# Design review: a nanobody against a Bacteroidota four helix bundle protein

The site on this four helix bundle protein from Bacteroidota poses a mixed chemical problem. Its largely helical surface sets nonpolar side chains among acids, lysines and neutral polar groups, so a binder must cover greasy patches without stranding the charges beside them. Every structure and every effect on binding described here comes from computation, not experiment.

Target sequence: MKGSENIIVKLTFDFALEIINYCETLEANKRFVIANQLLKSGTSIGTNVREAQNAESKKDFIHKFKIAAKEIEETIYWLDLCHFSKSYPDCSHLKTQIQPITKIIKI

Starting nanobody: QVQLVESGGGLVQAGGSLRLSCAASGFTISSYVMYWYRQAPGKEREWVAAIVPKDGEAEYADSVKGRFTISRDNAKNTVYLQMNSLKPEDTAVYYCYVGSGRSYWGQGTQVTVSA

Computed backbone of the complex, before any changes:
């Protein structure tokens, strides 16, 4: 599904930019530890999807997408922590923006 | 300044069709992924469709695949959502969205599908 693979690369890149912006807000609020974890997991979704485009086998391709799915779950966890923590900046837009990625990367 | 203005919503009977428009200003849609989302009363906002730059490749939520079509007219700087075979569960406020560091939501347009 060539078209679907290309769109997921663009969607995950789009999401990674929003993650960067939110993490800069967290750093401005001195939330350095959470910002570092969220940045890593949130941008790793896209890096694994991009690596899958150059997979050497079908098994490698599936493996990269399984890693991306794991990073999605970790990212959702960090976003939930930010959402339910008092005085953390609002992240509801990120919880909404991850939806297309989650739905396309079904395992 | 960025604006997204949705239009074309309304009341329609089940099985009917509507075409939503999202007129963009303050940026050129041709370089951005454009999205449609919807929100029914008491529910979380949910993704409906996305269209990427250049090729116009699109993806859809499973619940609308085959019934809805996202498209754009770069000359008019406008994104469309053609909604066919509408069902009561499609009732929601429909929002246009642009990401890529812009993170802007339109004000929404109400779609109501009666049985």

Residues are numbered sequentially along each chain, not by an antibody scheme. Mutations are always in the binder, and each design is built on the best so far, called the template.

At the start, the binder's CDR2 lies against target Ile7 and Lys10, and its Tyr35 in CDR1 meets target Leu11 and Asp14. CDR3 hydrogen-bonds to target Asp14, Glu18 and Gln97, while framework aromatics cover target Thr96, Pro100 and Lys103.

Design 1. The binder with Glu59 to Tyr, Gly99 to Lys and Ser103 to Asn is a far weaker predicted hit than the template. In the template, Glu59 hydrogen-bonds to target Ser4 and rests on Ile7 and Ile104, while the binder's Ser103 hydrogen-bonds to target Glu18. The variant has no reliable pose, so the loss cannot be traced to one mutation.

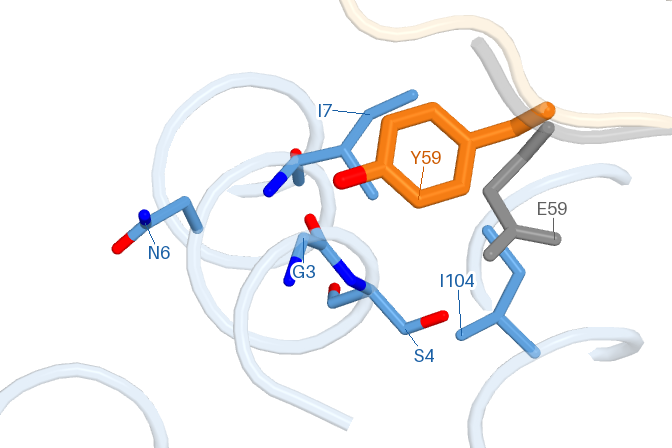
Glu59 to Tyr, overlaid on the template pose near target Ser4, Ile7 and Ile104, with the old side chain gray, the new one orange and target residues blue. Only one of the repeated predictions is pictured each time, with dashes for its possible hydrogen bonds; the text counts only contacts that most of the models share.

Design 2. Tyr97 to His with Gly101 to Glu is predicted to be strongly destabilizing for binding. The binder's Tyr97 touches and hydrogen-bonds to target Gln97, and the Gly101 backbone bonds to target Glu18. No dependable pose emerges, though placing one acid beside another is a plausible liability.

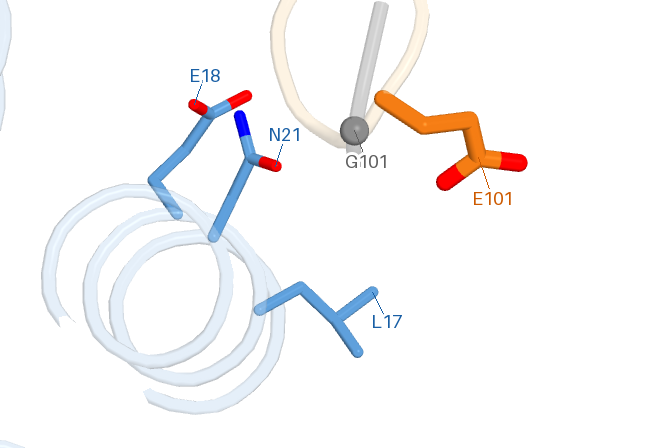
Gly101 to Glu near target Leu17, Glu18 and Asn21.

Design 3. Computationally, the binder carrying Gly101 to Thr binds much less favorably than the template. This mutation alone leaves the placement uncertain. The backbone hydrogen bond to target Glu18 may depend on a loop shape or close approach that suits glycine, which would also fit the glutamate result.

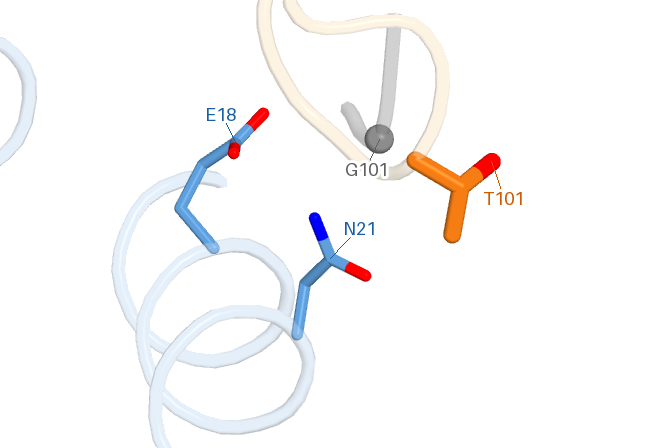
Gly101 to Thr near target Glu18 and Asn21.

Design 4. Combining Tyr35 to His, Glu57 to Lys and Tyr97 to Leu probably impairs binding severely. The design replaces two tyrosines that both pack and hydrogen-bond, and reverses a CDR2 charge beside target Gly3. Without a credible pose, these effects cannot be separated.

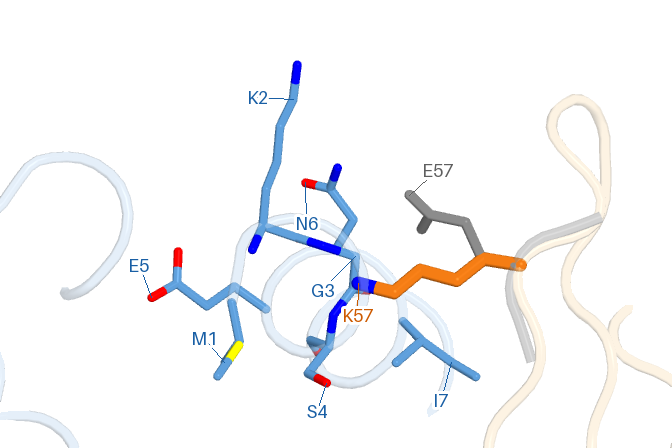
Glu57 to Lys, overlaid on the template pose near target Gly3, Ser4 and Asn6.

Design 5. With Tyr97 to Asp, Gly99 to Thr and Ser103 to Thr, the binder is a much weaker predicted hit. It finds no settled position. Aspartate removes the ring that lies on target Gln97, and the threonines may crowd CDR3, but neither explanation is tested alone.

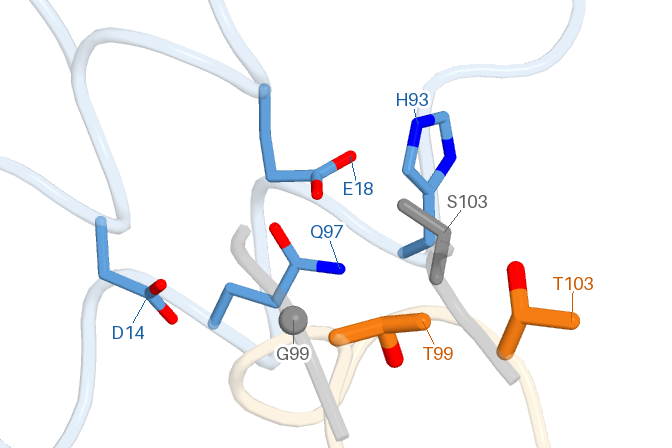
Ser103 to Thr and Gly99 to Thr, overlaid on the template pose near target Asp14, Glu18, His93 and Gln97.

Design 6. The computed verdict on Tyr97 to Phe is that it stabilizes binding. The CDR3 ring still lies against target Gln97 but gives up its hydrogen bond. The ring therefore seems to be the useful part, and the hydroxyl may not repay the cost of shedding its water. This design becomes the template.

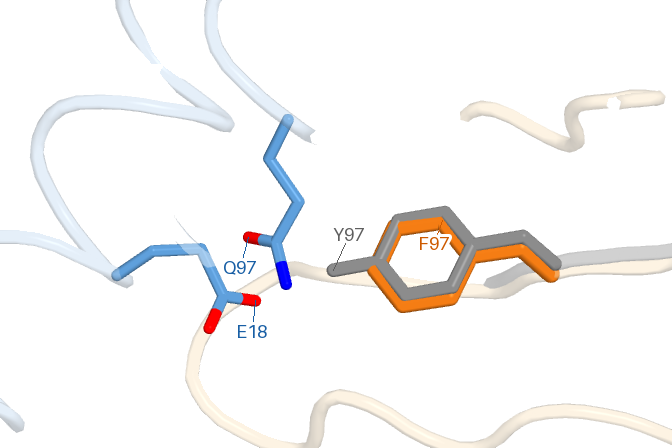
Tyr97 to Phe near target Glu18 and Gln97.

Design 7. In the model, the binder carrying Tyr35 to Ile, Phe97 to Tyr and Ser100 to Thr binds far less favorably than the template. Besides undoing the previous gain, it replaces both side chains that hydrogen-bond to target Asp14 and removes a ring from target Leu11 and Pro100. Its pose is unresolved.

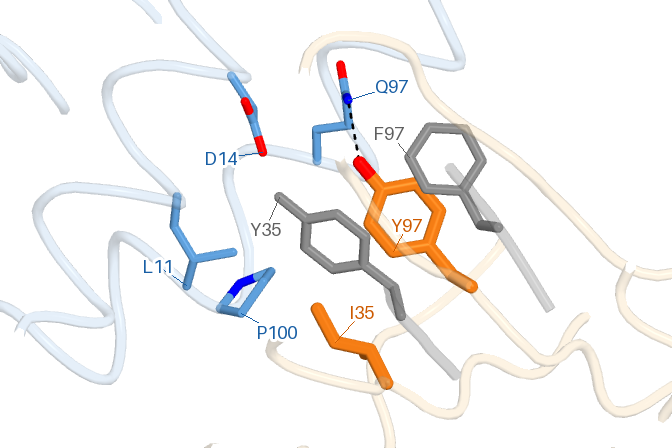
Tyr35 to Ile and Phe97 to Tyr near target Leu11, Asp14, Gln97 and Pro100.

Design 8. Together, Tyr35 to Ser, Pro53 to Ile and Gly99 to Thr probably impair binding. The new Thr99 touches target Asp14 and Glu18 and hydrogen-bonds to Gln97, but neither Ser35 nor Ile53 holds a lasting contact. The binder's Ser100 also loses its bonds to target Asp14. The new contacts apparently do not make up for those lost.

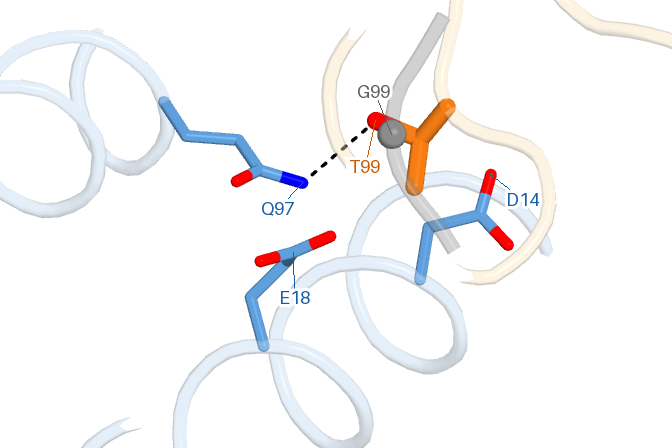
Gly99 to Thr near target Asp14, Glu18 and Gln97.

Design 9. The binder with Tyr32 to Arg and Glu57 to Trp is a stronger predicted hit than the template. In CDR1, Arg32 forms salt bridges with target Asp14 and Glu18, where the tyrosine had no consistent contact. Trp57 lies against target Lys10, whereas the glutamate only grazed Gly3, Asn6 and Ile7. The binder's Asp55 also pairs with that lysine, and Phe97 gains target His93 and Thr96, although Tyr35 leaves target Leu11 and Asp14. Better charge pairing is a likely reason for the gain, but neither mutation is isolated. Both enter the template.

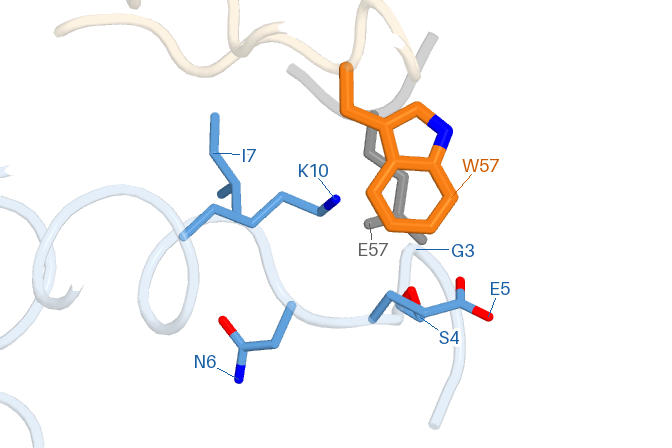
Glu57 to Trp near target Asn6, Ile7 and Lys10.

Design 10. Ser100 to Ala is predicted to be about neutral for binding. In this template the serine only brushes target Glu18, and alanine does the same, so the hydroxyl appears dispensable. The template keeps serine.

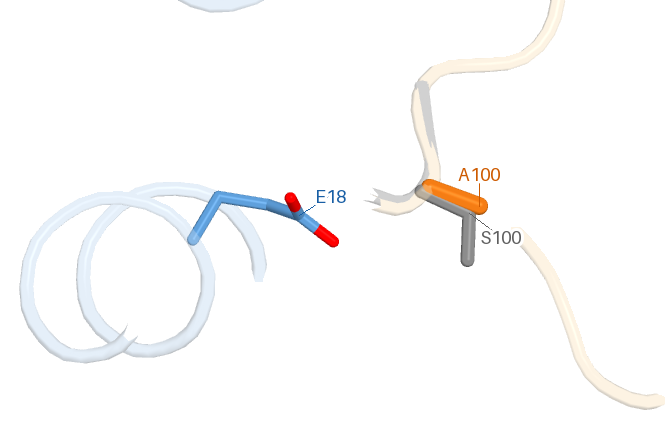
Ser100 to Ala near target Glu18.

Design 11. By calculation, the binder carrying Ser103 to Arg binds much less favorably than the template. This CDR3 serine now hydrogen-bonds to target Ser92 and the His93 backbone, and sits against His93. Arginine yields no trustworthy pose, perhaps because it is too long for such close polar contacts.

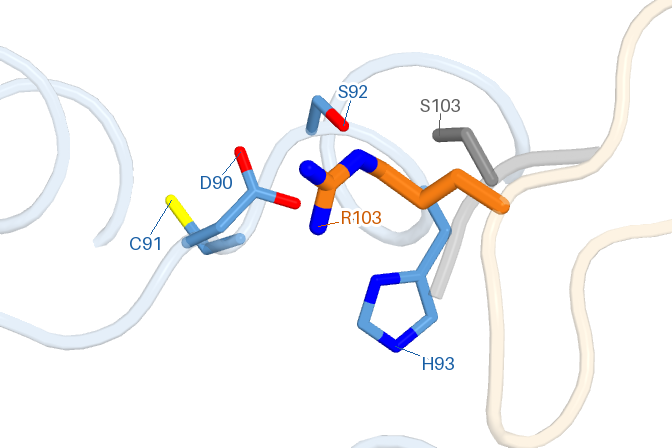
Ser103 to Arg, overlaid on the template pose near target Ser92 and His93.

Design 12. Phe97 to Ile with Arg102 to Ser probably weakens binding greatly. Phe97 spans target His93, Thr96 and Gln97, while Arg102 scarcely reaches His93. Losing the ring is the likelier cause, but there is no firm pose to confirm it.

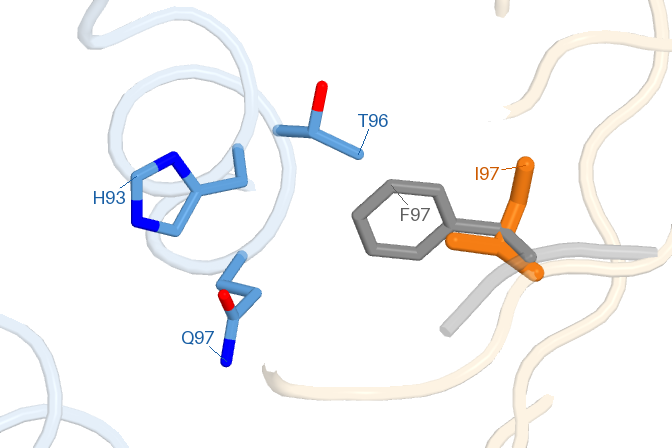
Phe97 to Ile, overlaid on the template pose near target His93, Thr96 and Gln97.

Design 13. The binder with Val52 to Asp and Phe97 to Tyr is a far weaker predicted hit. Asp52 keeps the valine's contacts with target Ile7 and Lys10 and adds a salt bridge to the lysine. Tyr97 regains its hydrogen bond to target Gln97 but loses His93 and Thr96, and the binder's Arg32 parts from target Glu18. New polar bonds are evidently not enough, and a charge against the nonpolar target Ile7 may be costly.

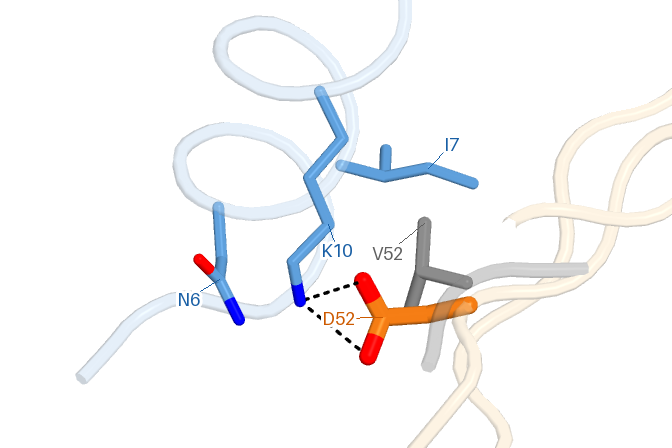
Val52 to Asp near target Asn6, Ile7 and Lys10, with the old binder overlaid on the new pose.

Design 14. The set of Arg32 to Lys, Val52 to Ile and Gly99 to Asp is computed to be highly destabilizing for binding. No clear pose remains. Lysine may bridge target Asp14 and Glu18 less well than arginine, and Asp99 could repel target Glu18, but both are conjectures.

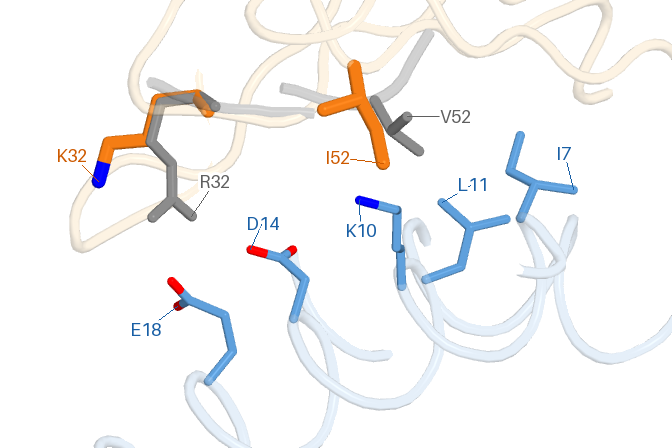
Val52 to Ile and Arg32 to Lys, overlaid on the template pose near target Ile7, Lys10, Asp14 and Glu18.

Design 15. Computationally, the binder carrying Phe97 to Val and Ser100 to Arg binds far less favorably than the template. Valine probably cannot cover target His93, Thr96 and Gln97 as the ring does. Any attraction between Arg100 and target Glu18 fails to secure a pose.

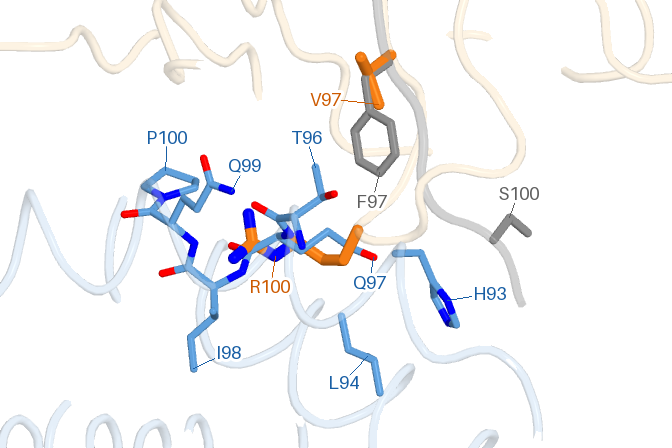
Ser100 to Arg and Phe97 to Val, overlaid on the template pose near target His93, Thr96, Gln97 and Pro100.

Design 16. Ala50 to Val with Phe97 to Leu probably impairs binding sharply. Ala50 in CDR2 lies at the edge of target Ile7 and Leu11. The model cannot place the variant reliably, and either added bulk there or another loss of the CDR3 ring could be responsible.

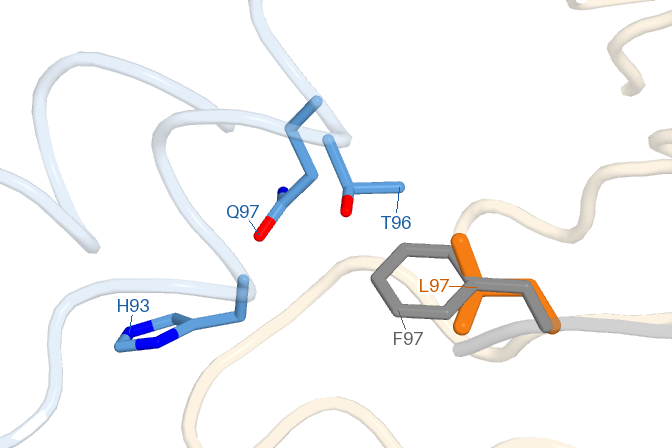
Phe97 to Leu, overlaid on the template pose near target His93, Thr96 and Gln97.

Design 17. With Tyr35 to Phe and Ser100 to Gly, the binder is a much weaker predicted hit. The template's contacts do not explain this, since Tyr35 rests on target Gln97 and Pro100 without a hydrogen bond and Ser100 contributes little. The pose is uncertain, possibly because glycine loosens CDR3.

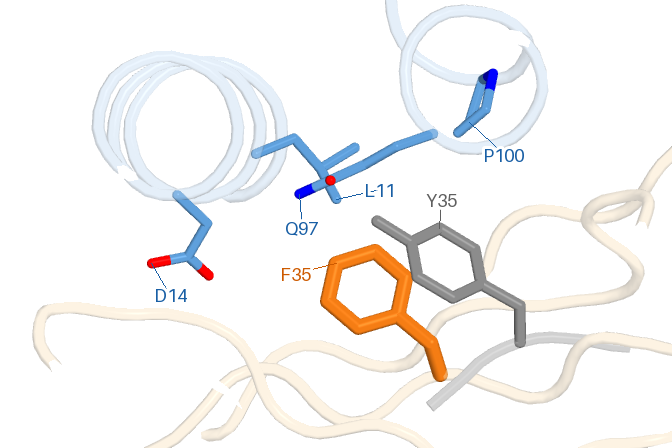
Tyr35 to Phe near target Leu11, Asp14, Gln97 and Pro100.

Design 18. Gly99 to Thr, Gly101 to Glu and Ser103 to Val are together predicted to destabilize binding heavily. No convincing pose results. Valine cannot make the serine's hydrogen bonds to target Ser92 and His93, and an acid again replaces the glycine beside target Glu18.

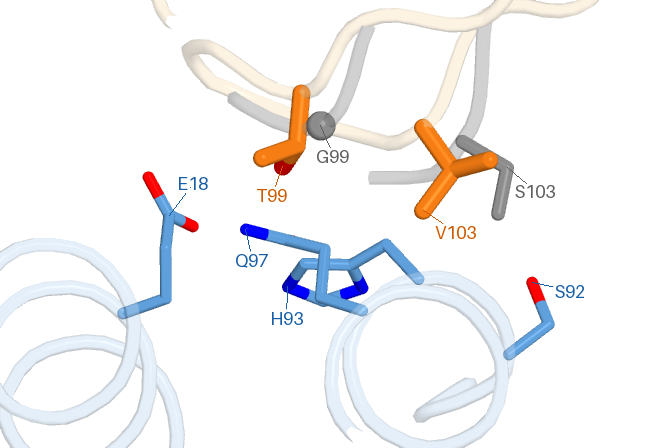
Ser103 to Val and Gly99 to Thr, overlaid on the template pose near target Glu18, Ser92, His93 and Gln97.

Design 19. In the model, the binder carrying Val33 to Phe, Trp57 to Glu and Gly99 to Ala binds more favorably than the template. In CDR1, Phe33 keeps the valine's contacts with target Leu11 and Asp14 and extends to Lys10. Glu57 forms a salt bridge with that lysine, where tryptophan only packed. Ala99 settles on target His93 and Gln97, which glycine hardly reached, and Tyr35 returns to target Leu11. Fuller packing and charge pairing plausibly share the credit. All three mutations are kept.

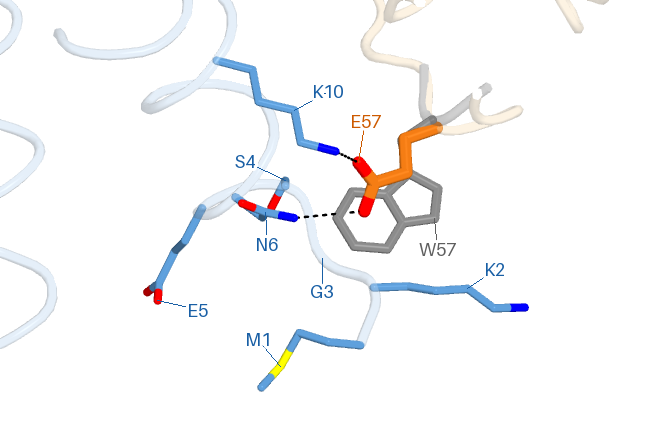
Trp57 to Glu near target Gly3, Asn6 and Lys10.

Design 19 is the best overall, with a confidently modelled interface and far better predicted binding than the start. Its net mutations are Tyr32 to Arg, Val33 to Phe, Tyr97 to Phe and Gly99 to Ala.

Final nanobody: QVQLVESGGGLVQAGGSLRLSCAASGFTISSRFMYWYRQAPGKEREWVAAIVPKDGEAEYADSVKGRFTISRDNAKNTVYLQMNSLKPEDTAVYYCFVASGRSYWGQGTQVTVSA

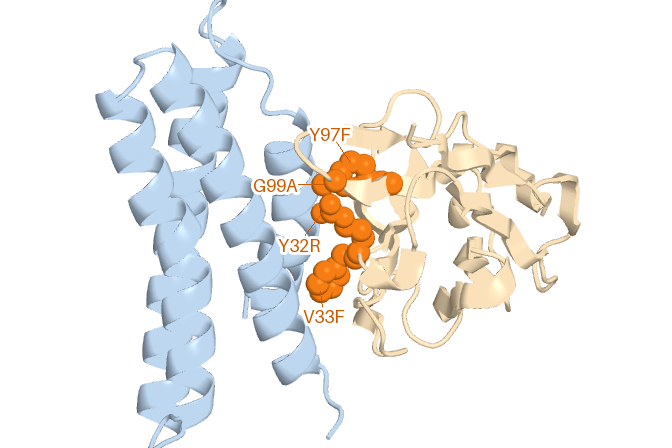
The final complex, with the target pale blue, the binder pale orange and side chains that differ from the start as orange spheres.

For this target, the predictions favor aromatic packing flanked by matched charges. On the binder, Phe97 covers target His93, Thr96 and Gln97, while Phe33 and Tyr35 cover target Leu11. Nonpolar Val52 sits on target Ile7, and framework Tyr37, Trp47 and Trp105 lie across target Thr96, Pro100, Lys103 and Ile104. The binder's Arg32 answers target Glu18, and its Asp55 and Glu57 answer target Lys10.

In CDR3, the predictions favor small side chains beside the ring: alanine at 99, serine or alanine at 100, glycine at 101 and serine at 103. The clearest changes to avoid are threonine at 101, arginine at 103 and a restored hydroxyl at 97. Replacing Tyr35, putting a non-aromatic residue at 97 or an acid at 52 also accompanies poorer predicted binding, though only in combination with other mutations.